The target is a bacterial CMP/dCMP-type deaminase domain-containing protein.

Target sequence: MIYMNQEIKEKLMRLAMKEAAKATKRGNPPFGAVLTDMDGNLIAKDYNTTNSKTDPTAHAQMNLIRQVTKKLKSQNLSDYCLVSNAQDCSMCFDAAIKANIKNFIFGYAEDHTLTPKITVFEMNERCEQKANIETGILKEECQKQIEEARKIVK

Starting antibody Fv: VH: EVQLVQSGAEVKKPGESLKISCKGSGYSFTNYQIGWVRQMPGKGLEWMGIINPYAGRTRYSPSFQGQVTISADKSITTAYLQWSSLKASDTAMYYCARFAYFYDEKNTMLWGQGTLVTVSS VL: DIVMTQTPLSSPVTLGQPASISCRSSQSLEGIIRGSALSWLQQRPGQPPRLLIYEASKRASGVPDRFSGSGAGTDFTLKISRVEAEDVGVYYCMQSKGYPITFGGGTKVEIK

Structure prediction before any mutation:
């Protein structure tokens, strides 16, 4: 259960957007993420490094999960919430589910940024235990950030 | 002005109930957690527990689990510490403190002035 | 529970001289994205505690620069470079890495 008010969710999304800006500055796709506990305490943050590491799996969410599981020495992240400026791709959502993450907050959740076009909503429908997915936190700001960055980084 | 104002001193007998308060003002109450700290006469600080006042979610120190109830009423920006049956050993100063979430670069921890609770026959 | 061990219990100091307070934790206080989850509090006589230092070495707003914190992992130090009369009180270290939050036993700083 997410125990955060709207103002806390928006502040966390701005941190995810700040990570996305780091990705863009370093020539990567404009995606960032933060991990919090269910009250909104920040646990970790990371950004996309696919171009800089020549690694198609080095998405913000993948980097974040690897960072946190390594530091906590635990594969179980069930007590945390994943906040991303864009909808997770199918790889990232599945990785989060494997880490037992059950709570997701997205900024701009349109599917045209996804490759392949497999939405977290379609995947969640198929899950035995459904994740809690919230969208639209700073949606317009996240959309603008992604669109402007895509003019620079492919 | 950002402040935490606690209710006044209490003199009680063993077995009586008590609820003391901590009113936050000058800030968005549900953006911070409120913790309670006991200080027995001449002794150090002991963390009793903490509440997320937006959701009412609490965490207690094992030493205080089942001994006290922490609650909040966000409509009047007030947190509470409550005993159902006081003991003489509950005689102490009680502080509330505001803990910042880490989404700003600065720590804005803030303490109430304290509530002295005296429990004696 | 993370046990916090603080020394000395009492630190009588001549005005203008330095004071040094040690805090040791039973577990590492290092976080993933934050500095050490270690704070120092000051409690003047008859007053509530006041935050001096957070993240082991960062001074809170309004805290004079004669107060400095250092350390990492399990060993931390608070130093007062030149003790003034207003520094009399009890100093506590506090860890916020894990629940329950725990404090050191306190160090009384007094003028001799």

Every structure and outcome here is a computed prediction, with no measured affinity behind it.

## Round 1: Two tyrosines

Q: What do H:Y54I and H:Y101G do together? H: and L: mark the antibody's heavy and light chains, each numbered sequentially; target residues have no prefix. H:Y54 in CDR-H2 rests against Y3, M4 and N5, while H:Y101 in CDR-H3 covers I8, D39, G40 and N41.

A: The pair is predicted to destabilize the complex severely, so the starting design remains the current lead. No reliable pose emerges. Lost aromatic packing is a plausible cause, but neither edit can be singled out.

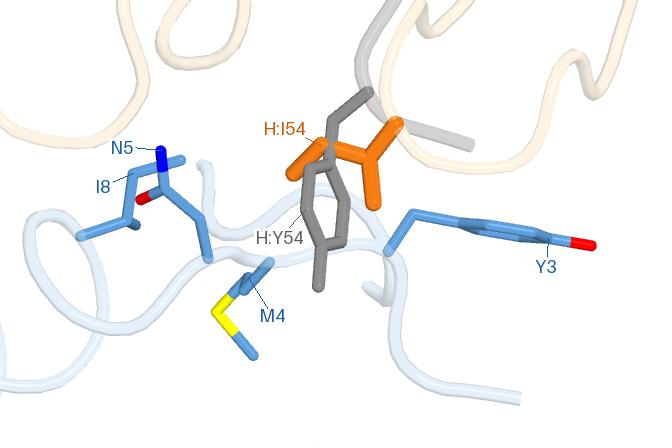
H:Y54I, with the old side chain gray, the new one orange, and target residues Y3, M4, N5 and I8 blue. In every panel, a dashed line is a polar contact in that particular model; the text follows the consensus of the predictions, so the two can differ.

## Round 2: Serine in CDR-H3

Q: What about H:Y101S alone, removing the ring that meets I8 and the D39–N41 loop?

A: This variant is less likely to bind, by the model, and is dropped. Its placement is uncertain, but serine probably gives up packing that nothing else in this design replaces.

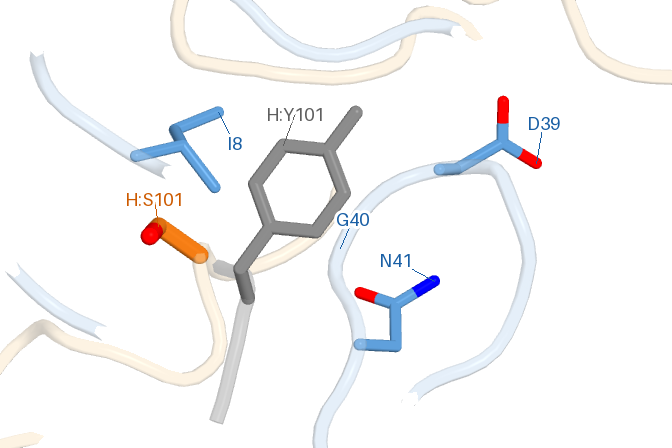
H:Y101S beside target I8, D39, G40 and N41.

## Round 3: Leucines and an arginine

Q: How do H:S28L, H:N31L and H:Y101R fare? In CDR-H1, H:S28 grazes E7 and H:N31 hydrogen-bonds to N5 and E7; H:Y101 covers I8 and D39–N41.

A: Predicted stability is about unchanged, and the current lead stays. Both leucines touch E7, and H:L31 also reaches I8. H:R101 lies against I8 and G40 and hydrogen-bonds to the D39 backbone, while H:F102 picks up L15. These gains may offset the lost H:N31 bonds.

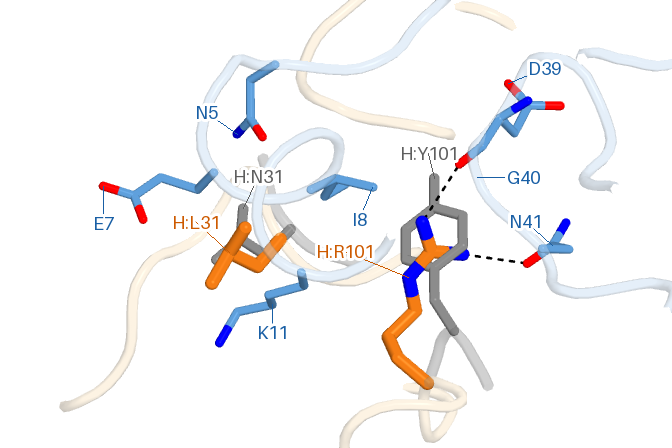
H:Y101R and H:N31L with target N5, E7, I8, K11 and D39–N41.

## Round 4: Glycine in CDR-L1

Q: L:R34 makes no lasting contact with the target. What follows from L:R34G?

A: The edit is predicted to stabilize the complex and joins the current lead. Glycine makes no lasting contact either, so the contacts do not explain the gain.

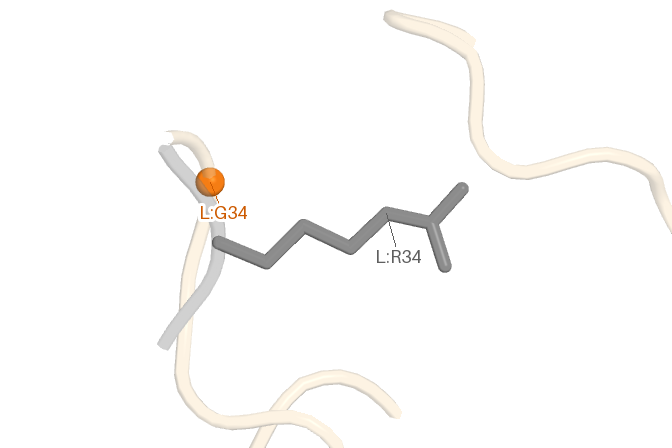
L:R34G, with no target residue near enough to draw.

## Round 5: An edit on each chain

Q: H:Y54 touches Y3, M4 and N5, and L:I33 in CDR-L1 lies along L42, I43 and A44. What happens with H:Y54L and L:I33V?

A: By the model, binding becomes less likely, and neither edit is kept. Both positions retain their partners and new contacts appear, including L:V33 with K45, but H:T30 loses its backbone hydrogen bond to N5. That loss, or a looser fit of the smaller side chains, may outweigh the additions.

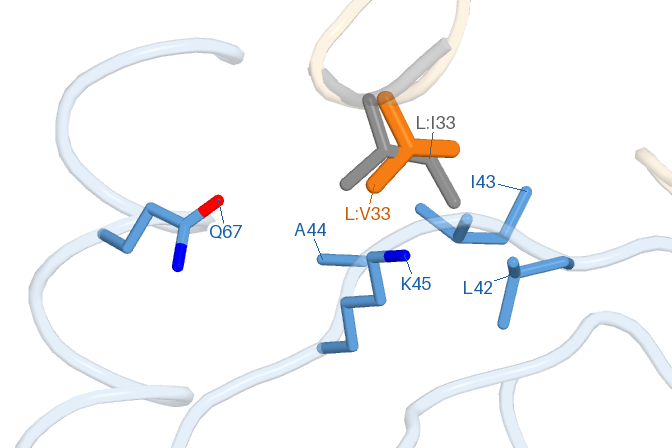
L:I33V with target L42–K45 and Q67.

## Round 6: Across the heavy loops

Q: What comes of H:T30Q, H:N52K and H:Y101F? H:T30 hydrogen-bonds to N5, H:N52 bonds to D39 and the Y3 backbone, and H:Y101 covers I8 and D39–N41.

A: The model finds this design far less likely to bind, and it is set aside without a dependable pose. Glutamine and lysine may be too long to reproduce the original hydrogen bonds, though the three effects cannot be separated.

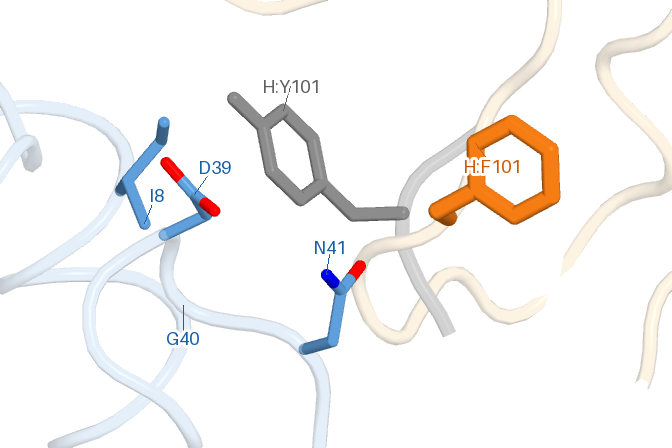
H:Y101F near target I8 and D39–N41.

## Round 7: Serine in CDR-H2

Q: H:R57 leans on Y3 and D39, forming a salt bridge with the latter. What does H:R57S do?

A: It is predicted to destabilize the complex, so arginine stays. Serine still touches Y3, and H:N52 now presses against D39, but the salt bridge is gone, as is H:Y103's contact with L12. The acidic D39 probably favors a positive partner long enough to reach it.

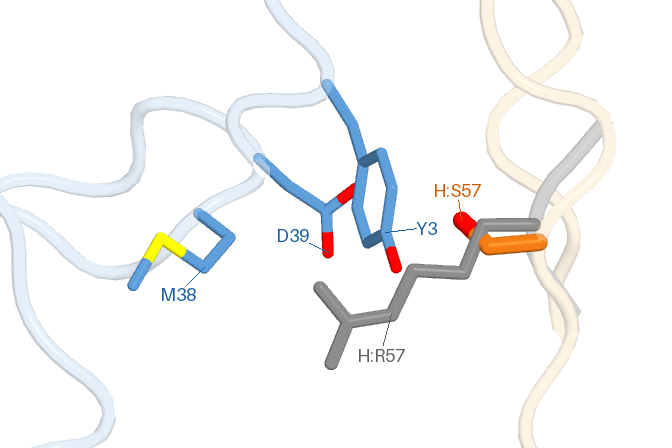
H:R57S with target Y3, M38 and D39.

## Round 8: Three hydrophobic positions

Q: Suppose H:Y54L and H:Y101L come with L:I32R? The tyrosines cover Y3–N5, I8 and D39–N41, while L:I32 nestles among A44, Q67, V68, K71 and L72.

A: The trio is predicted to destabilize the complex greatly and is discarded. The model cannot place it with confidence. Arginine plausibly suits a largely greasy site beside the positive K71 poorly, but the two missing rings could matter too.

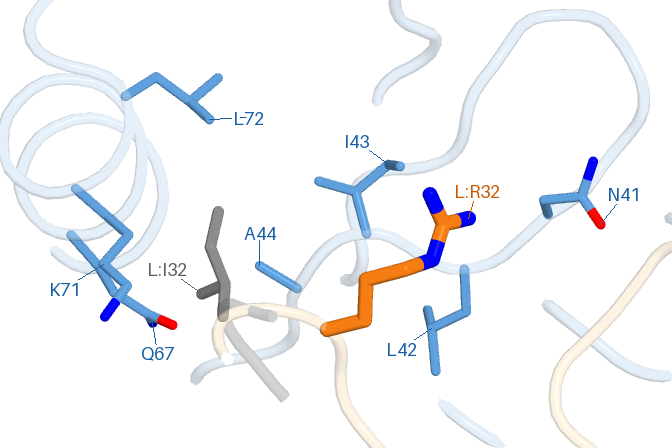
L:I32R laid onto the earlier design's pose, with target N41–A44, Q67, K71 and L72.

## Round 9: Glycine in CDR-H2

Q: How does H:R57G fare, removing the side chain that touches Y3 and pairs with D39?

A: Binding is far less likely, by the model, and the current lead stands. No trustworthy pose results. Like serine, glycine cannot form the salt bridge, and it may also surrender the Y3 contact and loosen the loop.

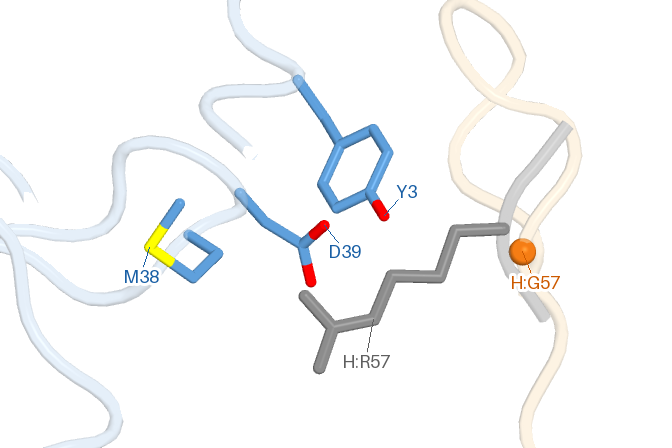
H:R57G with target Y3, M38 and D39.

## Round 10: A proline and two leucines

Q: What is the effect of H:Y101P, H:M109L and L:G31L? H:Y101 covers I8 and D39–N41, H:M109 has no regular target partner, and L:G31 just brushes K71.

A: Together they are predicted to stabilize the complex, and all three enter the current lead. None of the new residues contacts the target consistently. Instead, H:F102 takes over I8, G40 and N41, while L:I32 lets go of Q67. Proline restricts the backbone and may shape CDR-H3 in a way serine could not, although either leucine could contribute.

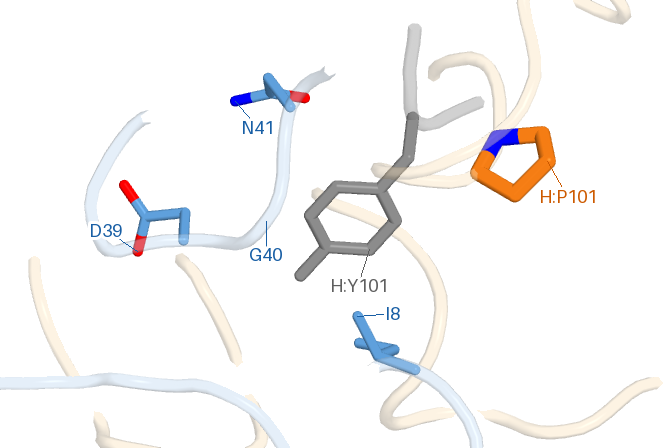
H:Y101P beside target I8 and D39–N41.

## Round 11: An added hydroxyl

Q: H:F99 in CDR-H3 has no persistent target contact. Does H:F99Y matter?

A: The variant is about as likely to bind, by the model, and is not adopted. Tyrosine also stays clear of the target, so its hydroxyl presumably finds no partner there.

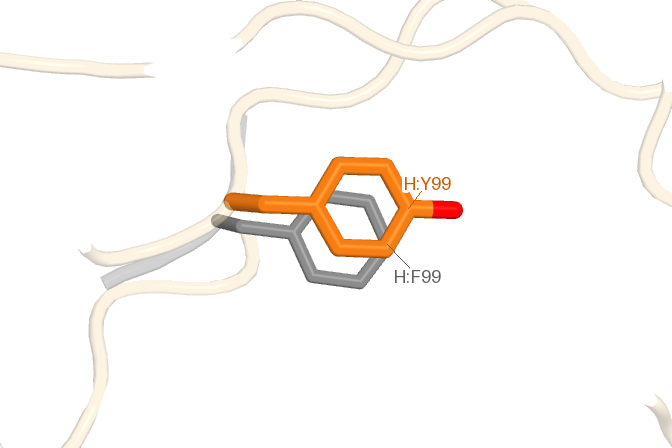
H:F99Y, with no target residue close enough to show.

## Round 12: Small polar residues

Q: H:N31 hydrogen-bonds to N5 and E7, while H:P53 in CDR-H2 has no settled target contact. What about H:N31S with H:P53T?

A: The model rates this design more likely to bind, making it the current lead. H:S31 keeps both partners, and H:T53 finds none. H:Y103 gains L42, while H:F102 loses I8, G40 and N41, so those contacts appear dispensable. Serine may fit more neatly, or replacing proline may relax CDR-H2.

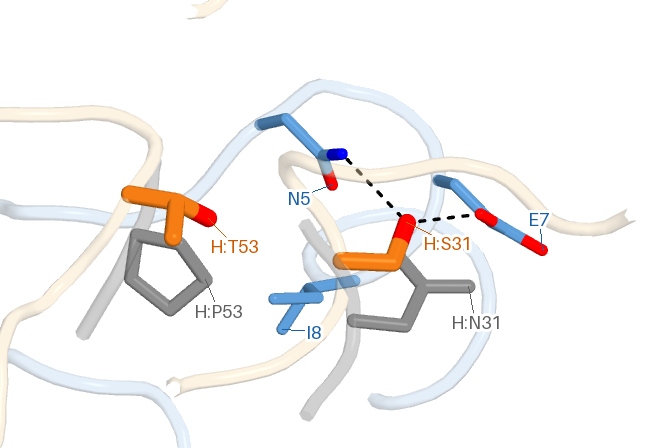
H:N31S and H:P53T with target N5, E7 and I8.

## Round 13: Revisiting three positions

Q: What if H:S31N and L:L31G restore two starting residues, alongside H:P101R? H:S31 bonds to N5 and E7, H:P101 skims G40 and N41, and L:L31 has no firm contact.

A: The combination is predicted to destabilize the complex sharply and is not carried forward. H:N31 keeps both bonds, it and H:R101 touch I8, H:R101 bonds to the D39 backbone, and L:G31 grazes K71. However, hydrogen bonds vanish between H:S28 and E7 and between the L:I33 and I43 backbones, suggesting that the local gains come with a poorer overall fit.

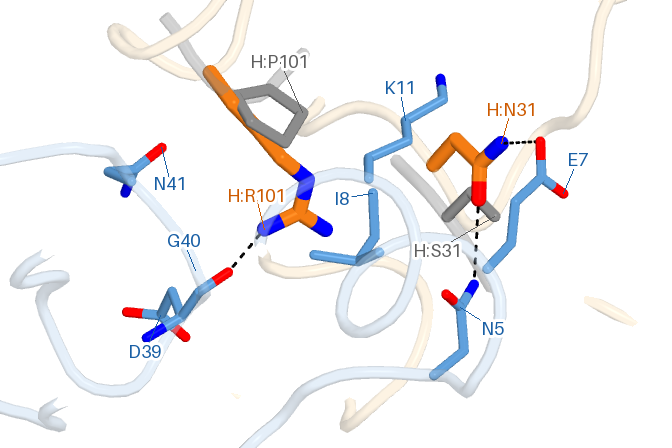
H:S31N and H:P101R with target N5, E7, I8, K11 and D39–N41.

## Round 14: Alanine to tyrosine

Q: H:A55 in CDR-H2 sits against Y3. What does H:A55Y bring?

A: It leaves the antibody less likely to bind, by the model, so alanine stays. The new ring touches Y3, but neighboring H:Y54 no longer does, which suggests crowding.

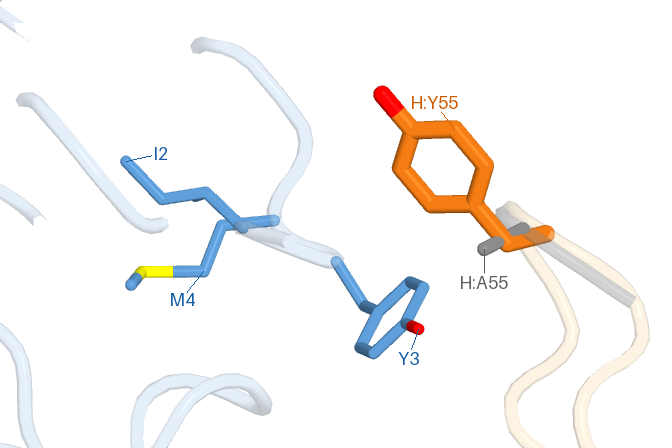
H:A55Y with target I2, Y3 and M4.

## What this target wants

The best design comes from round 12 and is far more likely to bind than the starting antibody, by the model. It carries H:N31S, H:P53T, H:Y101P, H:M109L, L:G31L and L:R34G.

Final sequence: VH: EVQLVQSGAEVKKPGESLKISCKGSGYSFTSYQIGWVRQMPGKGLEWMGIINTYAGRTRYSPSFQGQVTISADKSITTAYLQWSSLKASDTAMYYCARFAPFYDEKNTLLWGQGTLVTVSS VL: DIVMTQTPLSSPVTLGQPASISCRSSQSLELIIGGSALSWLQQRPGQPPRLLIYEASKRASGVPDRFSGSGAGTDFTLKISRVEAEDVGVYYCMQSKGYPITFGGGTKVEIK

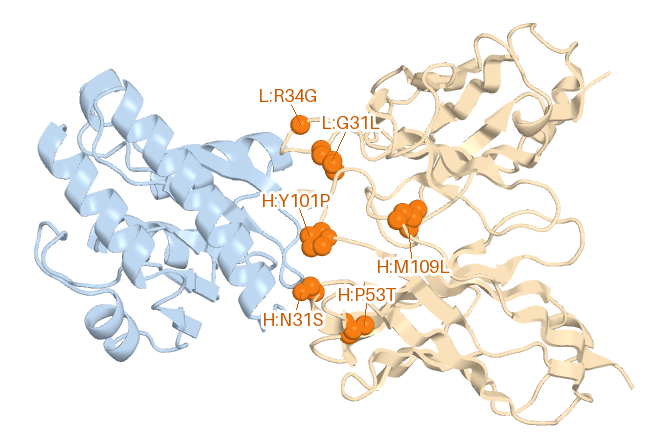
The final complex, with the target pale blue, the binder pale orange, and side chains that differ from the start as orange spheres.

The predictions favor short polar side chains at H:S28, H:T30 and H:S31, hydrogen-bonding to N5 and E7, and at H:N52, linking Y3 and D39. Around Y3 they favor an aromatic H:Y54 beside a small H:A55. The clearest preference is for the long, positive H:R57 opposite D39.

Hydrophobic packing carries much of the rest: H:Y103 meets K11, L12, L15 and L42, while L:I32 and L:I33 cover L42–K45, K71 and L72 and add backbone hydrogen bonds. Loop shape may matter as well, since L:G34 and H:P101 are retained with little or no direct contact.

The predictions argue against losing the D39 salt bridge or adding bulk at H:A55. More tentatively, because these edits came in groups, they disfavor longer side chains at H:T30 and H:N52, loss of the H:Y54 ring, a charge at L:I32 and a smaller residue at L:I33.